Interviewer: The target is a glutaredoxin family protein from Pseudomonadota, and the site mixes greasy leucine and valine side chains with histidines, a serine, a glutamate and exposed backbone. How does a binder cover the greasy parts while compensating the polar groups for the water they lose?

The target sequence is: MPEARRTLRLFGHSYCSLCETMHAQLLGLAGELGFTVELVDIHDDPELEARFGELVPALWGDSDEICHHLLDETALRRYLSAA

The starting minibinder, 94 residues long, is: NEIERLAKELPPNSPIGILFSDLAELRKRKIVKHFHLRDIRQNVLALESQGANYPKRLYRLIARLLERVYRKSKSKKVRKLAEKIIKMLERMIQ

Modelled complex:
């Protein structure tokens, strides 16, 4: 069996063009790189909105930011390799 | 129309391309909502974050349309957000 798939979190919200763009880019890479992505809507959570409101879309691993606003594929590959 | 042409010529998955697509749509709207401007704000933040070096004329076009939104909107919330984005763009033009 291949190693367990890693779940990345994409913090964003509805009506967010950059969120849609980053999510589509991630789906295009998910098969090659072996991860899944969970969408986390920040709109209904005041603490998430305060933390991420100016950073959406923000892509996170377990406890670290991978990138925000625009997908950084180099950073993504580096994160996935380190585990 | 220059805004529509730029929306077609600029990279469609980039913040600047998305901004001009949003502007082209906003020009057609009778009422501009707060969430329309929220998306514009996020794309301007992304341009600033990446240190984008586009011709300043592009930022002035965005600001000019947002000044129209400011003047025409009956919503204080929309006017405040439009003013905030205009000030961000003015820093990028300087």
């Amino acid at each position: 069996m291949p190693e367990a798939r890693r779940t990345l979190r994409l913090f964003g919200h509805s009506y967010c063009s950059l969120c849609e763009t980053m999510h589509a880019q991630l789906l295009g890479l998910a098969g090659e790189l072996g991860f899944t992505v969970e969408l986390v809507d920040i709109h209904d959570d005041p603490e998430l909105e305060a933390r991420f409101g100016e950073l959406v879309p923000a892509l996170w691993g377990d406890s670290d930011e991978i990138c925000h606003h625009l997908l950084d594929e180099t950073a993504l590959r580096r994160y996935l390799s380190a585990a | 129309n220059e805004i529509e042409r730029l929306a077609k010529e600029l990279p469609p998955n980039s913040p600047i391309g998305i901004l001009f697509s949003d502007l082209a749509e906003l020009r057609k709207r009778k009422i501009v909502k707060h969430f329309h401007l929220r998306d514009i704000r996020q794309n301007v933040l992304a341009l600033e974050s990446q240190g984008a070096n586009y011709p300043k004329r592009l930022y002035r076009l965005i600001a000019r349309l947002l000044e129209r939104v400011y003047r025409k909107s009956k919503s204080k919330k929309v006017r405040k957000l439009a003013e905030k984005i205009i000030k961000m763009l003015e820093r990028m033009i300087q």

Designer: We can examine that by comparing each variant with the incumbent, the best design so far. All the structures and binding effects we discuss are computed predictions, and none is a measurement.

Interviewer: Take D39N, in the binder's third helix. D39 rests against target S17 and hydrogen bonds to both its side chain and its backbone. Is binding up, down or flat?

Designer: Far down, by prediction, with no reliable bound arrangement to inspect. Asparagine is nearly the same shape as aspartate, but it drops the negative charge and turns an accepting oxygen into a donor group. I infer that this spot favors a carboxylate, which accepts hydrogen bonds well from a hydroxyl and a backbone NH.

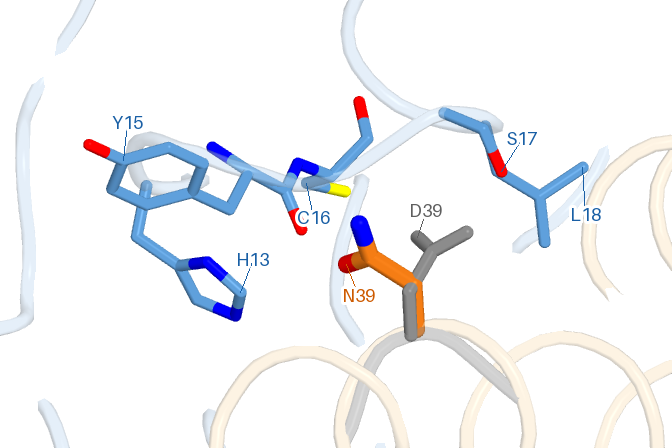
D39N is overlaid on the incumbent's pose near target Y15, C16 and S17, with the old side chain gray, the new one orange and target residues blue. Dashes in these pictures mark polar contacts in a single prediction; only those that persist from model to model count as bonds in the text.

Interviewer: In the binder's second helix, I18 also lies against target S17. Does I18K make the binder stickier?

Designer: No, it is predicted to be much less sticky, and its placement on the target becomes uncertain. Lysine probably brings a charge into a sheltered spot, where shedding water is costly.

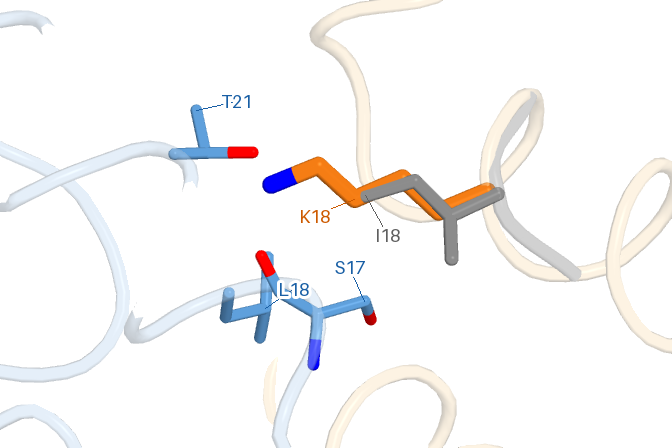
I18K is overlaid on the incumbent's pose beside target S17, L18 and T21.

Interviewer: D39P replaces the aspartate that hydrogen bonds to target S17. Which binds more strongly, variant or incumbent?

Designer: The incumbent, by a wide computed margin. The variant has no dependable bound structure. Proline's side chain cannot make those hydrogen bonds, and it may also distort the helix.

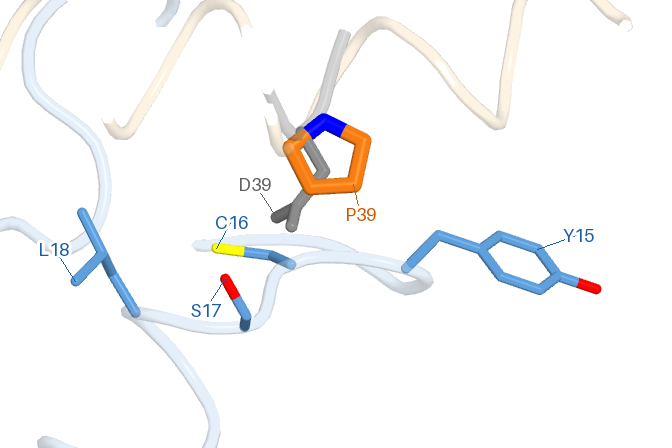
D39P is placed on the incumbent's pose near target Y15, C16, S17 and L18.

Interviewer: D39M puts a flexible side chain in place of that same partner of target S17. Is it an upgrade?

Designer: No, a large predicted downgrade, again without a trustworthy complex. Methionine is comfortable in helices, so helix distortion alone is unlikely to explain this position's sensitivity. The missing carboxylate is the common thread.

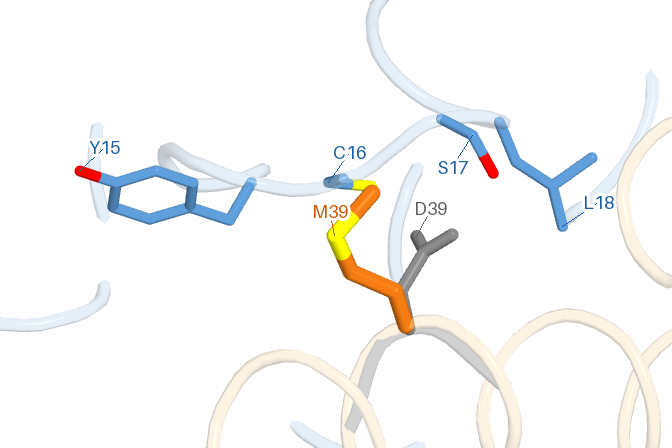
D39M is overlaid on the incumbent's pose beside target Y15, C16, S17 and L18.

Interviewer: Consider R41M/N43D, both in the third helix. Binder R41 lies against target E54 and forms a salt bridge with it, while binder N43 hydrogen bonds to target S17 and touches target L18. Up, down or flat?

Designer: Sharply down in the prediction, which cannot settle where the variant sits. Methionine cannot keep the salt bridge, and aspartate adds a negative charge one turn from binder D39. Either might matter, and this variant cannot separate them.

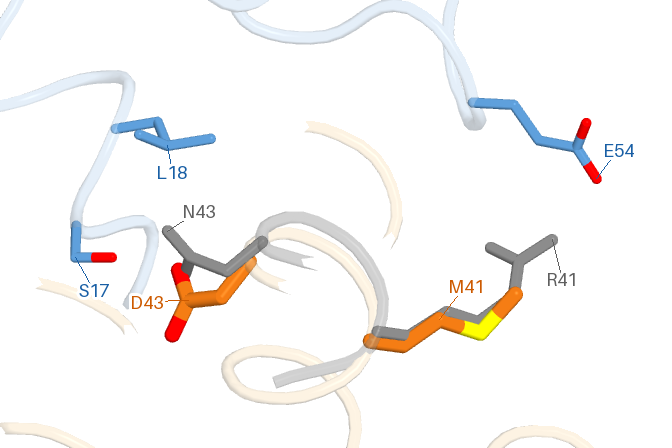
R41M/N43D is placed on the incumbent's pose with target S17, L18 and E54.

Interviewer: D39T swaps the aspartate bonded to target S17 for another small polar residue. Is the binder stickier?

Designer: No, it is expected to be far less sticky, and no convincing binding mode emerges. Threonine can hydrogen bond, but it is neutral and has less reach. Polarity alone seems insufficient.

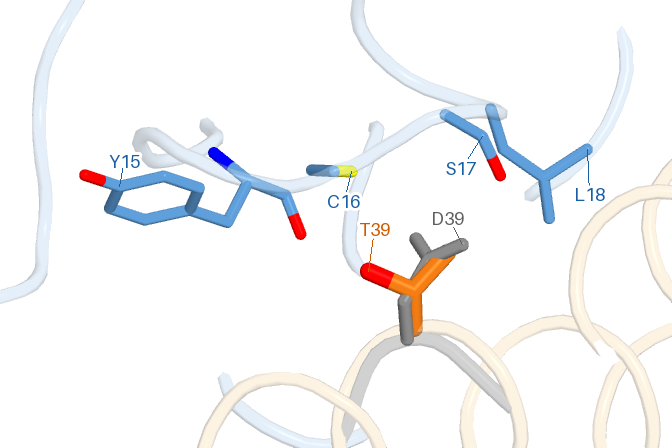
D39T is overlaid on the incumbent's pose near target Y15, C16, S17 and L18.

Interviewer: Binder L45, in the third helix, leans on target E54. How does L45S rank against the incumbent?

Designer: They look equivalent in predicted binding, so the starting design stays. The serine only grazes target H69. Binder A46 gains contact with target L70, and binder K84 forms a salt bridge with target E54. Meanwhile, binder I18 leaves target S17, and binder Q42 loses its hydrogen bond to the backbone of target V56. These changes may offset one another, or the leucine may contribute little.

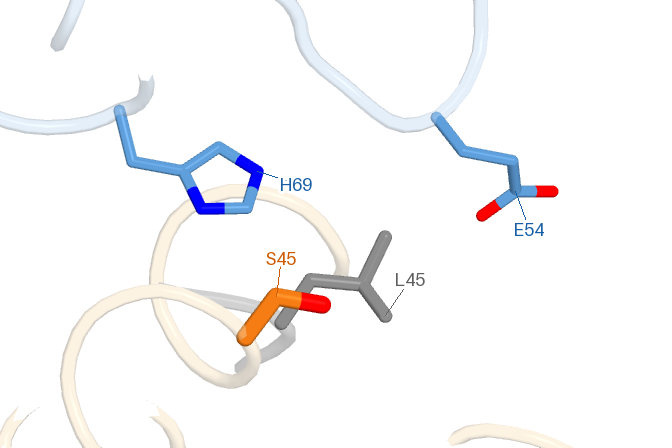
L45S is shown with target E54 and H69.

Interviewer: R41K/Q42L changes neighbors in the third helix. Binder R41 pairs with target E54, and binder Q42 touches target V56 and hydrogen bonds to its backbone. Is this an upgrade?

Designer: Yes, a predicted upgrade, and both edits enter the incumbent. K41 keeps the contact and salt bridge with target E54, while L42 nestles against target E54 and V56. Binder R38 also gains a hydrogen bond to the backbone of target S14. The glutamine's hydrogen bond appears dispensable, and the pair may fit this surface better, but neither edit can take the credit alone.

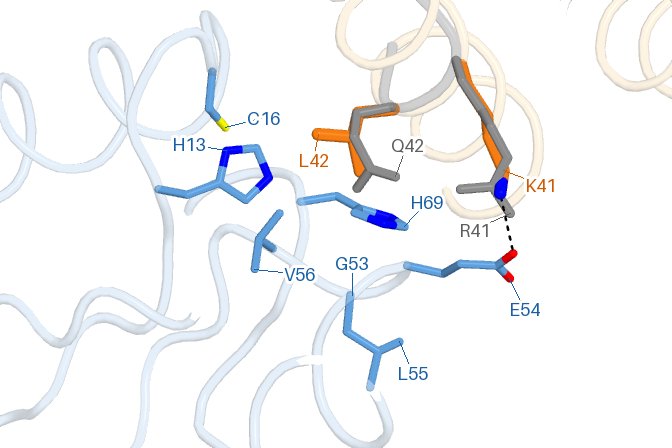
R41K/Q42L is shown with target residues including G53, E54, L55 and V56.

Interviewer: In this incumbent, D39 still hydrogen bonds to target S17. Is binding after D39F up, down or flat?

Designer: Far down, as modelled, with no credible docked structure. A phenyl ring cannot replace those hydrogen bonds, and its bulk may crowd the site as well.

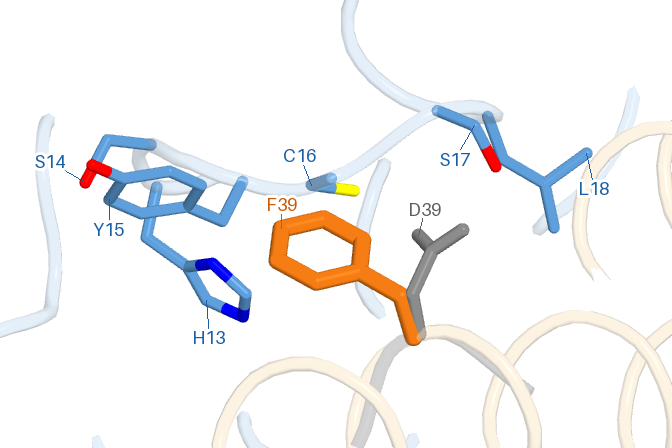
D39F is overlaid on the incumbent's pose beside target residues H13 through L18.

Interviewer: What about D39N with K41 and L42 in place? It replaces the same partner of target S17. Does it make this binder stickier?

Designer: No, much less sticky by prediction, and the complex is again unresolved. Seeing this on both backgrounds strengthens the inference that aspartate's charge and acceptor pattern matter beyond its shape.

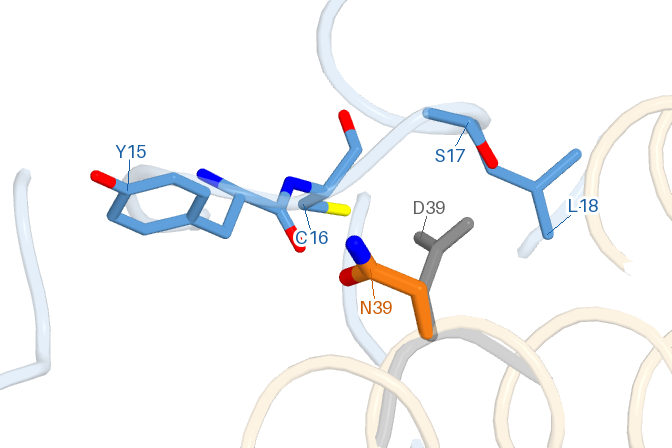
D39N is placed on the incumbent's pose with target Y15, C16, S17 and L18.

Interviewer: Now N43D alone. Binder N43 hydrogen bonds to target S17 and rests on target L18. Which binds more strongly, variant or incumbent?

Designer: The variant is predicted to be stronger, so N43D is carried forward. D43 itself only brushes target L18. However, binder I18 now reaches target L18 and T21, and binder D22 hydrogen bonds to target S17. Binder D39 packs less closely on that serine but keeps its hydrogen bonds. The benefit may come from the second helix settling against the target. This also casts suspicion on R41M in the earlier pair, although the background differs.

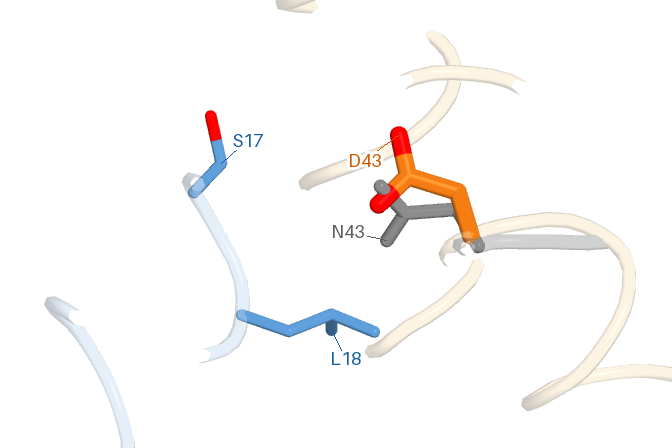
N43D is shown beside target S17 and L18.

Interviewer: F35W/S49E edits widely separated turns of the third helix. Binder F35 sits against target Y15, and binder S49 hardly reaches target H69. Is it an upgrade?

Designer: Yes, a computed upgrade, and both edits are kept. W35 stays against target Y15, and E49 hydrogen bonds to target H68 and H69, though binder R38 loses its bond to the backbone of target S14. Glutamate's length plausibly brings the histidines within reach, and tryptophan offers a broader aromatic face. Their separate contributions are unknown.

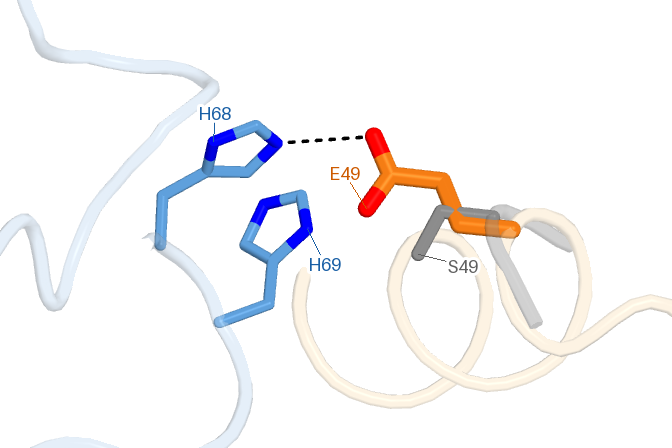
S49E is shown with target H68 and H69.

Interviewer: Take K41Y/A46V, in the same helix. Binder K41 has its salt bridge to target E54, and binder A46 touches target H69. Up, down or flat?

Designer: Down, in the prediction, so the incumbent stands. Y41 lies against target E54 and hydrogen bonds to it, and V46 touches target H69 and L70. Elsewhere, target Y15 loses a hydrogen bond from binder R29 and contact with binder H36. A neutral hydrogen bond may be a poor substitute for the charge pair, or the added bulk may shift the binder. Either edit could be responsible.

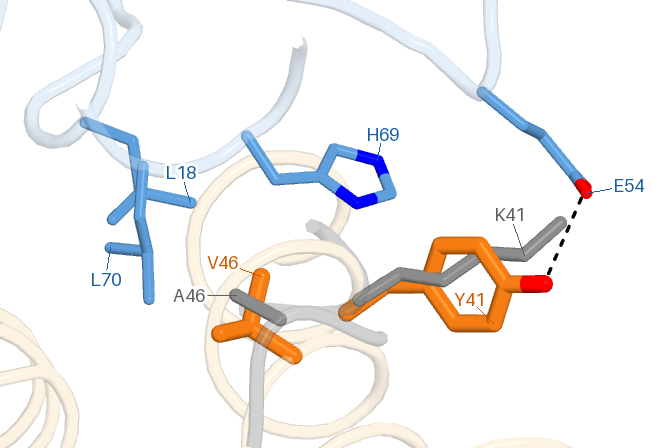
K41Y/A46V is shown with target L18, E54, H69 and L70.

Interviewer: Binder P15, in the second helix, rests on target L70. Does P15A make the binder stickier?

Designer: Yes, it is predicted to be stickier, and it becomes the incumbent. The alanine scarcely meets target L70, so the contacts do not explain the gain. Alanine may let the helix adopt a more comfortable geometry, but that is conjecture.

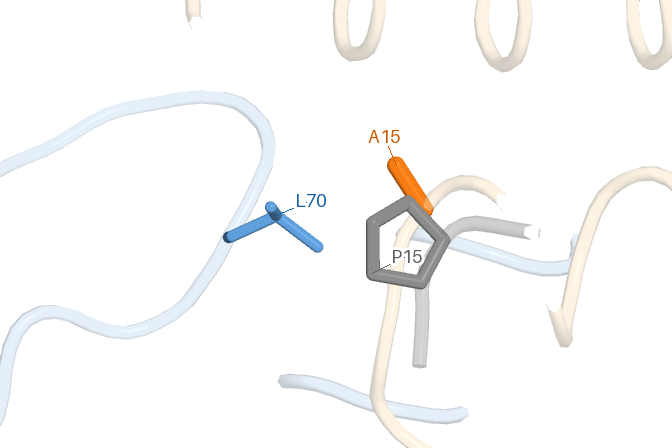
P15A is shown beside target L70.

Interviewer: Binder N13 sits in a loop and touches target T21. How does N13V rank against the incumbent?

Designer: The incumbent is expected to bind more strongly, and it stays. V13 still touches target T21. Binder R38 gains a hydrogen bond to the backbone of target Y15, and binder K41 lies closer against target E54. But binder I18 loses contact with target S17, and binder R29 and H36 let go of target Y15. Branched valine allows fewer backbone shapes than asparagine, so it may alter the loop and with it the binder's seating.

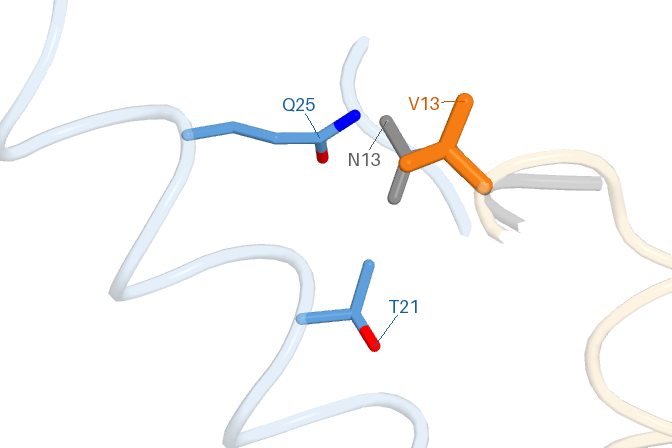
N13V is shown with target T21 and Q25.

Interviewer: Back in the third helix, binder L42 lies against target E54 and V56. Is L42S an upgrade?

Designer: No, more of a sidegrade by prediction, so L42 remains. The serine makes only glancing contact with target L18 and V56. Leucine's packing therefore seems inessential here, which cautions against attributing the R41K/Q42L result to hydrophobic burial.

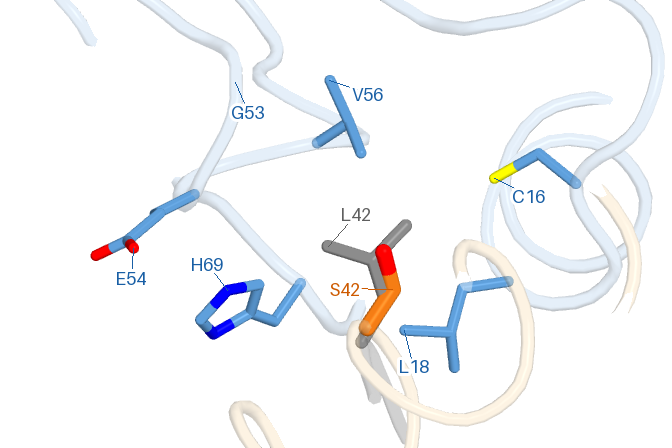
L42S is shown with target residues including L18, E54 and V56.

Interviewer: Which design is best overall?

Designer: The one carrying P15A/F35W/R41K/Q42L/N43D/S49E. It is predicted to bind far better than the start, and its interface is modelled with confidence.

Its sequence is: NEIERLAKELPPNSAIGILFSDLAELRKRKIVKHWHLRDIKLDVLALEEQGANYPKRLYRLIARLLERVYRKSKSKKVRKLAEKIIKMLERMIQ

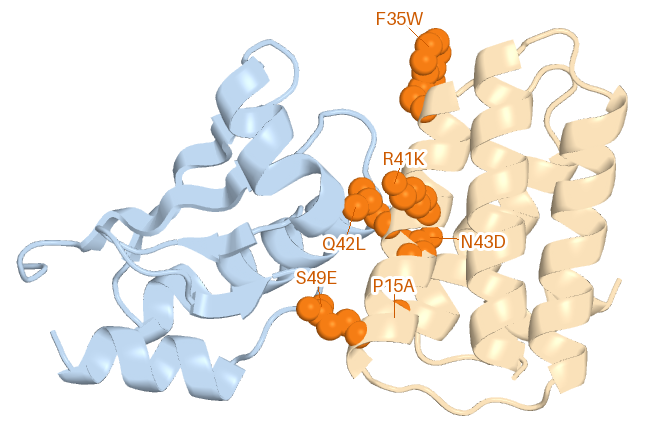
The whole final complex is shown with the target pale blue, the binder pale orange and side chains that differ from the start as orange spheres.

Interviewer: So what does this target want from a binder?

Designer: Above all, the predictions favor aspartate at binder position 39, hydrogen bonding to the side chain and backbone of target S17. Beside it they favor nonpolar I18 on the binder, covering target S17, L18 and T21, with binder D22 also bonding to the serine.

Along the binder's third helix, the favored combination has an aromatic residue at 35 against target Y15, a positive charge at 41 for target E54, and glutamate at 49 for target H68 and H69, though that evidence comes from paired edits. Aspartate at binder position 43 and alanine at 15 are favored despite little direct contact. Binder positions 42 and 45 each tolerate serine.

The predictions argue against replacing binder D39, even with asparagine, and against I18K, N13V and the pairs that remove the positive charge at binder position 41.